Engineer: What is the target, and where does the antibody sit?

Analyst: It is gas vesicle protein F (GvpF) from Haloferax mediterranei. The modelled site is mostly loops, with neighbouring helices and strands. Every structure here is predicted, and each outcome reflects a computed assessment of the interface, not a measurement.

Engineer: The target sequence is: MSDNLYTYGVIEQEDIELEIDGVAGAERVYTVDYRTLSAVVSDIDTTDPERTDEDVQVHNTVLQHVLEYDGGRTVVPMSFGMAFKNGRTLKGVMRGARRALRSALNDIEGTVELGVKIITSSEGGVSHDAIRADIGDRLSELSINETENDLFSDRLVVNKSYLVARDRRDDFDAAIDTIEEEYGDELTVQYTGPWAPYNFVDIHIGADQQRGR

The starting Fv is: VH: EVQLVESGGGLVKPGGSLRLSCAASGFTFSKYAMHWVRQTPEKRLEWVATISSYGSATYFPDSVKGRFTISRDNAKNSLYLQMNSLRAEDTAVYYCARNTYYDMHKEHRAFDVWGQGTTVTVSS VL: DIVMTQTPLSLSVTPGQPASISCKSSQHLDYSINEQYLNWYLQKPGQSPQLLIYYWSKRASGVPDRFSGSGSGTDFTLKISRVEAEDVGVYYCMQATHRPYTFGGGTKVEIK

The two are predicted to dock like this:
């Protein structure tokens, strides 16, 4: 029996307990409080969990569930693999990062991340600059912020993450549907989310303690 | 069979220009993004430029942005690096490198084929 | 720019013994939490670099299974389960998650 805690993310203080699949075969996800914050955790048998494609998926599924559960909330997501020896160690890390966590929660309050990739069905047949400008203007107006990802294939004309207010999600969804209708078979849209806004927070807690846990 | 061959290196004075070429063979060149990577005399590797498979996107680090341009001619299976306003710190062996194939579902940002390199020396 | 720090700078290994090389990034390398563009290259004496490991843990075509990559976030490891004479050279990690793409300083591996 161990007291190790695997950490998924941080929320405003709230008591949550969910009987859902967690990392490393955990069957429960719950909260550990530190002042006005709560860490979202599972019990785990190690402080150095193996990174597998399966458990990365579980980690992201837990974050998505917490993001949307019971009316939704703001979630600061943690990188995969943040596990701590016990609740005291976890709270110590949260204490050291309290200002950064509060700032991150404030910066992303009431938002989700949405991913968009636009892929053309033909090479060089449609002006990629015109498609980028049209789609870029339409989606950027509906978002708070965006990040661009690299475009290595010329068929991949848009590869962006968007920070979108929850109350603009239906408008964003409708814009995606309209783009798909207008371009038809010319484009394929890959639309993902909602995610906790991983690409829009710059928080780094417990890196040294993660190794020593 | 898959091969990349760089050429065009040489000695050039600071402020000068040089154009590197990379000839590709043994694969369908137009399907792959391409890169330039340099190795300094201290043996450090530095990414220099990226160009998408048909050239609609290019990327550079700040150290060379505005001085270097990357281009390709898919009909000739050739990649180019135009280097202007050269500085002593640009002295290196320059490699062209092929990015892994993008299969529309999974991107792997790795340089899976490298040329033999061409040496650029910037010296008064 | 993301700094990639490799340790050790060099190591001498008796043939048949394991070796381990650490690569640490100054920022986490997860892209959308699911993807880490962390690669390993080997430059044998007098040769160009060659790809060993990509996508943090996947072996490139033709790379023996004695090479393995692992790690998450900022801390990555290349392991050679049994070092052979042909494994000598300089090993470099590289991140391509965030522009500019950056390499580690290299780890020289020699046979005792």
């Amino acid at each position: 029996m161990s007291d190790n805690l695997y950490t998924y993310g941080v929320i405003e203080q709230e008591d949550i307990e969910l009987e859902i699949d967690g990392v490393a075969g955990a069957e429960r996800v719950y909260t550990v409080d530190y002042r006005t914050l709560s860490a979202v955790v599972s019990d785990i048998d190690t402080t150095d969990p193996e990174r597998t494609d399966e458990d990365v998926q579980v980690h992201n599924t837990v974050l998505q569930h917490v993001l949307e559960y019971d009316g939704g909330r703001t979630v600061v997501p943690m990188s995969f693999g943040m596990a701590f020896k016990n609740g005291r160690t976890l709270k110590g890390v949260m204490r050291g990062a309290r200002r950064a966590l509060r700032s991150a929660l404030n910066d992303i309050e009431g938002t989700v991340e949405l991913g968009v990739k636009i892929i053309t069905s033909s090479e060089g047949g449609v002006s990629h600059d015109a498609i980028r400008a049209d789609i870029g203007d339409r989606l950027s107006e509906l978002s708070i912020n965006e990040t661009e990802n690299d475009l290595f294939s010329d068929r991949l004309v848009v590869n962006k993450s968007y920070l979108v207010a929850r109350d603009r999600r239906d408008d964003f969804d409708a814009a995606i549907d309209t783009i798909e209708e207008e371009y038809g078979d010319e484009l394929t849209v890959q639309y993902t989310g909602p995610w906790a806004p991983y690409n829009f927070v710059d928080i780094h807690i417990g890196a040294d303690q993660q190794r020593g846990r | 069979e898959v091969q990349l061959v760089e050429s065009g290196g040489g000695l050039v004075k600071p402020g000068g220009s040089l154009r590197l070429s990379c000839a590709a063979s043994g694969f369908t060149f137009s399907k792959y993004a391409m890169h330039w990577v340099r190795q300094t005399p201290e043996k450090r590797l530095e990414w220099v430029a990226t160009i998408s498979s048909y050239g609609s996107a290019t990327y550079f680090p700040d150290s060379v942005k505005g001085r270097f341009t990357i281009s390709r001619d898919n009909a000739k299976n050739s990649l180019y690096l135009q280097m202007n306003s050269l500085r002593a710190e640009d002295t290196a062996v320059y490699y062209c490198a092929r990015n892994t194939y993008y299969d529309m579902h999974k991107e792997h940002r790795a340089f899976d084929v490298w040329g033999q390199g061409t040496t650029v020396t910037v010296s008064s | 720019d993301i700094v990639m720090t490799q340790t050790p700078l060099s190591l001498s290994v008796t043939p048949g013994q394991p070796a381990s090389i650490s690569c640490k990034s100054s920022q986490h390398l997860d892209y959308s939490i699911n993807e880490q563009y962390l690669n390993w290259y080997l430059q044998k004496p007098g040769q160009s670099p060659q790809l060993l490991i990509y996508y943090w843990s996947k072996r490139a075509s033709g790379v023996p299974d004695r090479f393995s990559g692992s790690g998450s976030g900022t801390d990555f490891t290349l392991k050679i389960s049994r070092v052979e004479a042909e494994d000598v050279g300089v090993y470099y990690c590289m991140q391509a998650t965030h522009r500019p793409y950056t390499f580690g300083g290299g780890t020289k591996v020699e046979i005792k």

Analyst: Numbering is sequential along each chain. HC and LC mark the antibody's heavy and light chains; unprefixed residues are the target's. Initially, the HC loops surround Phe152 and hydrogen-bond to Asp154, while LC engages Arg51, Asn60 and Asp150.

Engineer: What happens in the first trial, with HC Met104Asp, LC Tyr31Leu and LC Trp56Gly?

Analyst: Predicted binding is far weaker. Originally, HC Met104 in CDR-H3 rests against Ile119 and Arg155, LC Tyr31 in CDR-L1 grazes Asn149 and Asn199, and LC Trp56 in CDR-L2 lies against Arg51. The variant cannot be placed reliably, and no single swap can take the blame.

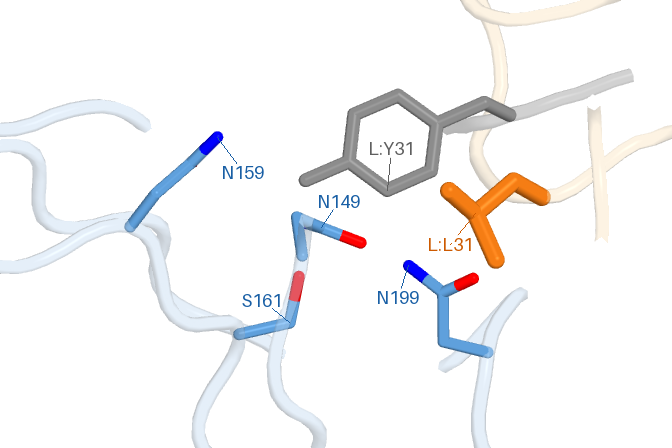
LC Tyr31Leu near Asn149 and Asn199, with the old side chain gray, the new one orange and target residues blue. Dashes in these pictures mark polar contacts in a single prediction; some don't hold up in repeat predictions, and the text doesn't count them.

Engineer: And HC Ala57Leu with HC Met104Leu and LC Tyr31Ala?

Analyst: That combination is predicted to be harmful, so the start remains the incumbent. HC Ala57 in CDR-H2 only brushes Leu151 beforehand, and the new contacts are too uncertain to describe. Both trials remove LC Tyr31, but neither isolates it.

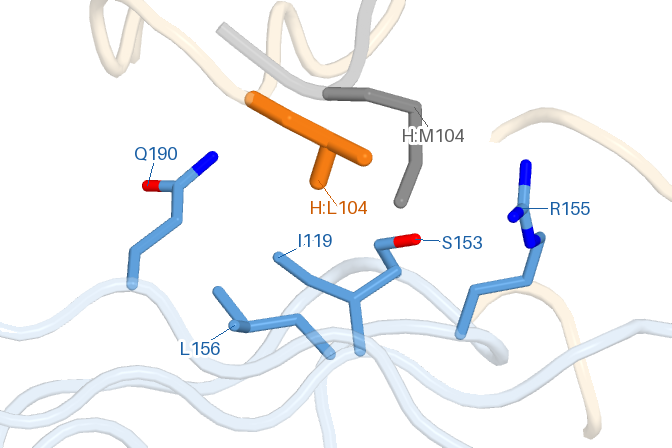
HC Met104Leu beside Ile119 and Arg155.

Engineer: What about HC Met104Glu alone?

Analyst: The modelled interface improves, making this the incumbent. Glutamate keeps the Ile119 packing and adds a salt bridge to Arg155 and a backbone hydrogen bond to Gln190. It probably offers both reach and a complementary charge. Aspartate is shorter, though the accompanying swaps in its trial prevent a clean comparison.

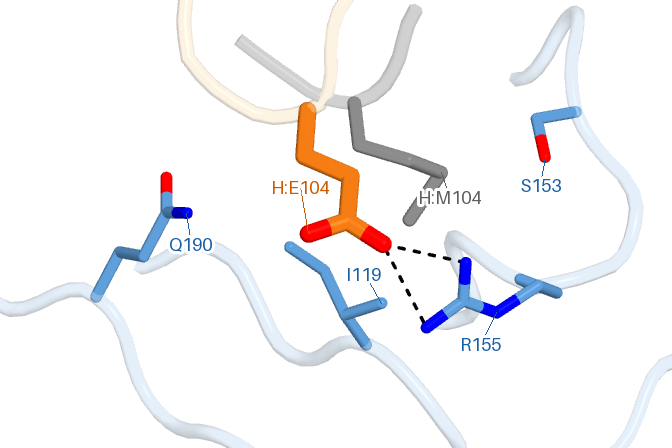
HC Met104Glu with Ile119, Arg155 and Gln190.

Engineer: How does HC Asn99Phe, in CDR-H3, fare?

Analyst: Predicted binding is about the same, and the swap is not kept. Either side chain sits against Phe152. HC Tyr59 gains packing with Leu151 while HC Tyr102 loses it with Ser153 and Leu156, so the changes may cancel.

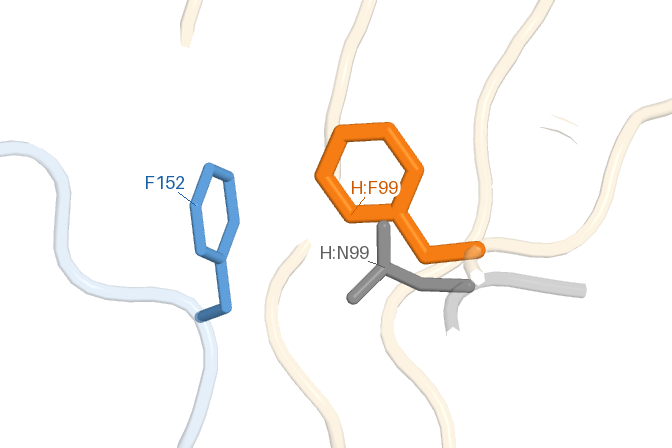
HC Asn99Phe next to Phe152.

Engineer: What does LC Trp56Gln do?

Analyst: It is predicted to weaken binding, so tryptophan stays. Glutamine hardly reaches Arg51, and LC Asp30 loses its salt bridge to that arginine. New salt bridges elsewhere apparently do not compensate. A broad aromatic ring probably supports arginine's flat charged group better than a small amide does.

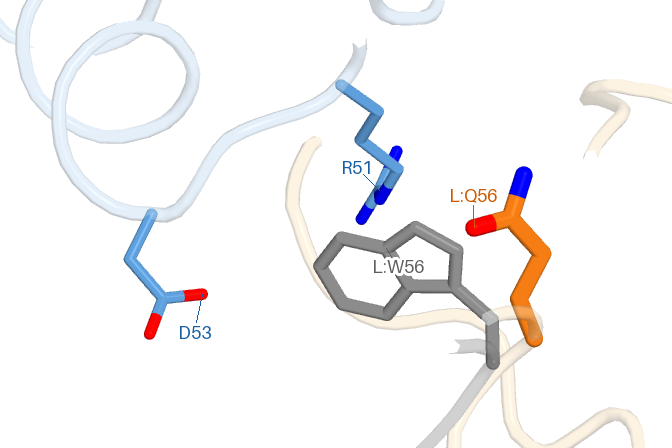
LC Trp56Gln with Arg51 and Asp53.

Engineer: And HC Asn99Tyr?

Analyst: The modelled interface deteriorates sharply, and the incumbent stands. Tyrosine still meets Phe152, but HC Ser53 loses hydrogen bonds to Asp154. Since phenylalanine is tolerated, the extra hydroxyl may be what this spot cannot accommodate.

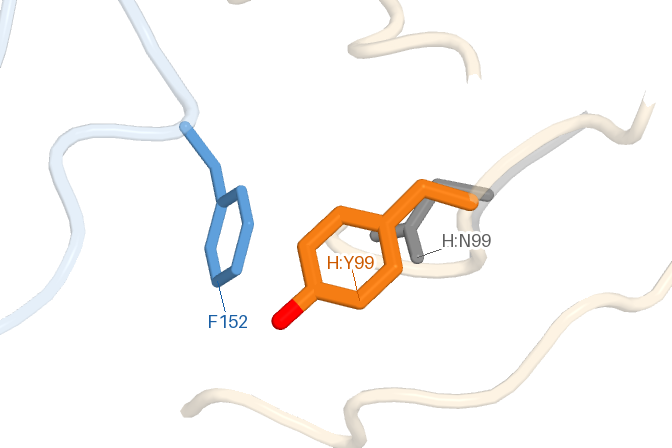
HC Asn99Tyr next to Phe152.

Engineer: What about HC Asn99His?

Analyst: This variant is expected to be a stronger binder and becomes the incumbent. Histidine contacts Phe152 as asparagine does, and LC Tyr101 loses its packing there, so the contacts do not explain the gain. A compact polar ring may simply fit better than the larger ones.

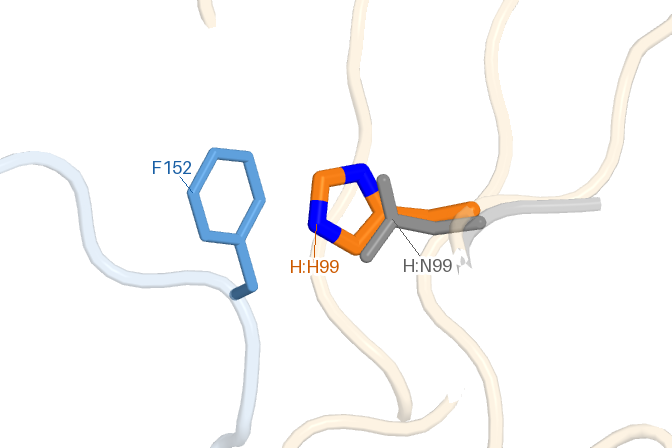
HC Asn99His next to Phe152.

Engineer: Further along CDR-H3, what comes of HC Glu107Trp?

Analyst: Predicted binding hardly changes, so glutamate stays. Where glutamate skims Phe152, tryptophan lies against Ser153 and Leu156. However, the antibody shifts and HC Tyr102 loses those same partners, suggesting that one ring merely replaces another.

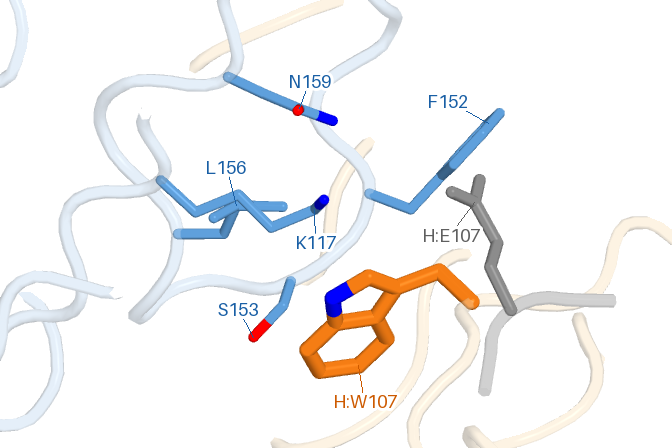
HC Glu107Trp among Phe152, Ser153 and Leu156.

Engineer: How about HC Ala57His?

Analyst: It is predicted to be harmless, without benefit, and is set aside. Histidine extends beyond alanine to pack against Leu151 and Arg132, hydrogen-bonding to the latter. Lost LC hydrogen bonds to Arg51 and Phe80 may offset that.

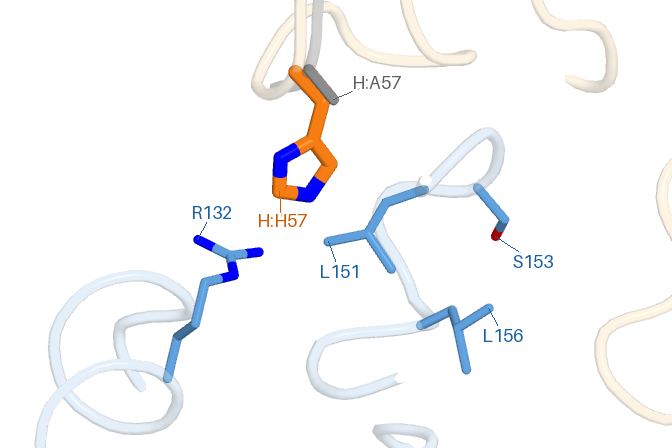
HC Ala57His with Arg132 and Leu151.

Engineer: And HC Ala57Gln?

Analyst: The modelled interface is about as good as before, leaving the incumbent in place. Glutamine turns alanine's faint touch on Leu151 into real packing, which seems insufficient to matter.

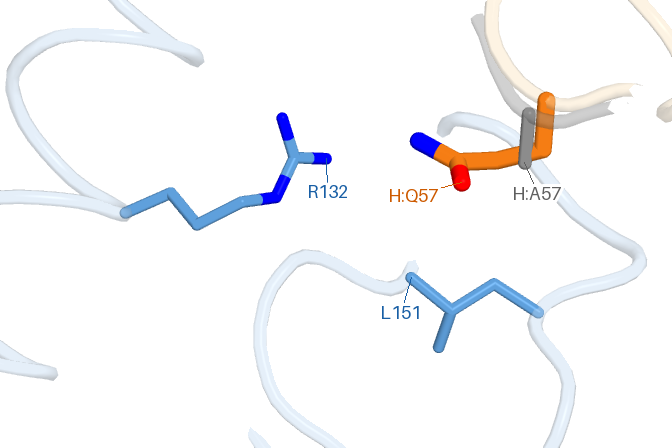
HC Ala57Gln with Arg132 and Leu151.

Engineer: What does HC Ala57Tyr give?

Analyst: Predicted binding is stronger, and the swap is carried forward. Tyrosine spreads across Arg132, Leu151, Ser153 and Asp154, and hydrogen-bonds to Arg132 and the Leu156 backbone. The same LC hydrogen bonds disappear as with histidine, so the advantage plausibly comes from the larger ring and far-reaching hydroxyl.

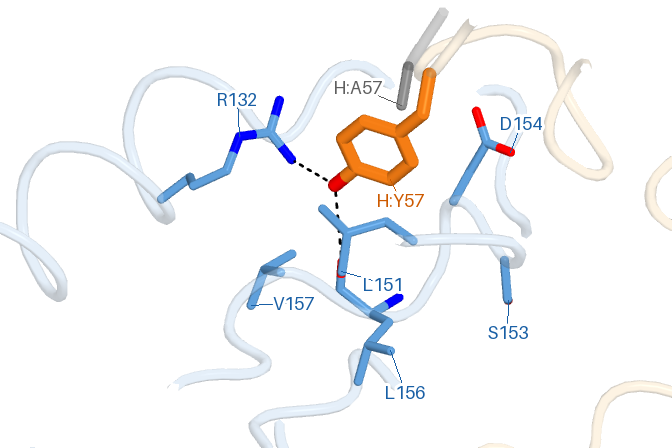
HC Ala57Tyr among Arg132, Leu151, Asp154 and Leu156.

Engineer: In the same loop, how does HC Ser53Met do?

Analyst: It is predicted to be neutral and is not adopted. Methionine gives up some hydrogen bonding to Asp154 and leans on Ser153 instead. The backbone bonds to Phe152 and Asp154 survive, which may explain the tolerance.

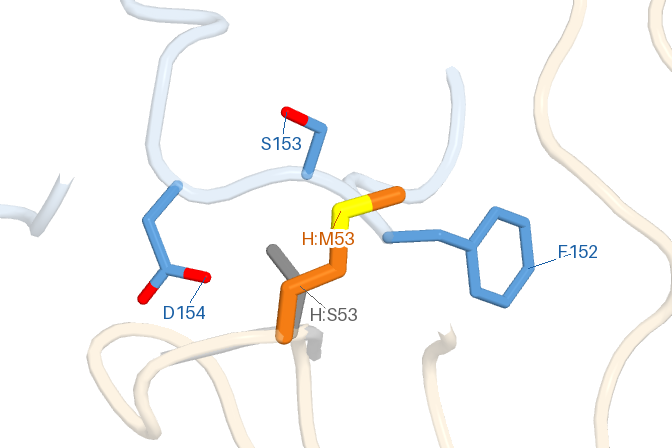
HC Ser53Met beside Phe152, Ser153 and Asp154.

Engineer: And next door, HC Tyr54Gln?

Analyst: Expected binding is similar, so the incumbent holds. Glutamine drops tyrosine's contact with Gly124 but preserves the packing and backbone hydrogen bond with Asp154. The ring appears dispensable here.

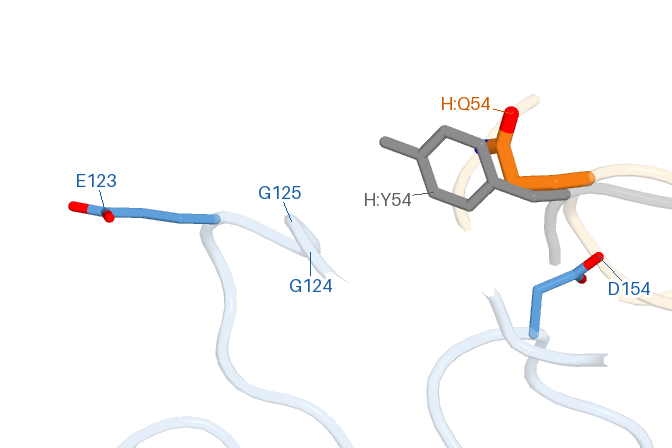
HC Tyr54Gln near Glu123, Gly124 and Asp154.

Engineer: What about LC Tyr55Asn, in CDR-L2?

Analyst: It is predicted to be slightly helpful and is kept. Tyrosine only grazes Asp53, and asparagine has no consistent target contact. The small gain has no evident explanation in the contacts.

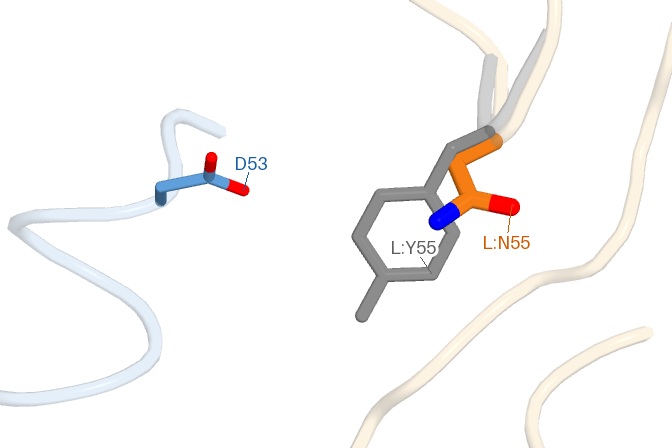
LC Tyr55Asn with Asp53.

Engineer: Which design is best overall?

Analyst: The one carrying HC Ala57Tyr, HC Asn99His, HC Met104Glu and LC Tyr55Asn. It is expected to be a far stronger binder than the start, and its interface is modelled with confidence.

Its sequence is: VH: EVQLVESGGGLVKPGGSLRLSCAASGFTFSKYAMHWVRQTPEKRLEWVATISSYGSYTYFPDSVKGRFTISRDNAKNSLYLQMNSLRAEDTAVYYCARHTYYDEHKEHRAFDVWGQGTTVTVSS VL: DIVMTQTPLSLSVTPGQPASISCKSSQHLDYSINEQYLNWYLQKPGQSPQLLIYNWSKRASGVPDRFSGSGSGTDFTLKISRVEAEDVGVYYCMQATHRPYTFGGGTKVEIK

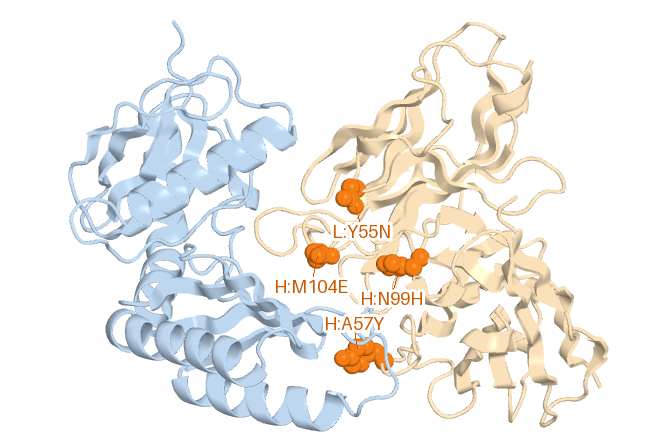
The whole final complex, with the target pale blue, the binder pale orange and side chains that differ from the start as orange spheres.

Engineer: So what does this target want from a binder?

Analyst: The predictions favor a close grip on the loop from Asp150 to Leu156. CDR-H2 serines and backbone groups hydrogen-bond to Asp154, while HC Arg109 and LC Arg99 pair with Asp150. Among the residues tried, histidine best suits HC position 99 against Phe152, and tyrosine best suits HC position 57, spanning Leu151 to the Leu156 backbone. Glutamate is favored at HC position 104 beside Ile119, although its Arg155 salt bridge is absent from the final model. Arg51 appears to prefer the aromatic face of LC Trp56, with acidic LC Asp30 nearby.

The predictions argue against tyrosine at HC position 99, glutamine at LC position 56 and both triple swaps. HC positions 53, 54 and 107 tolerate the replacements tried, and added contacts there seem to bring little when others are lost in exchange.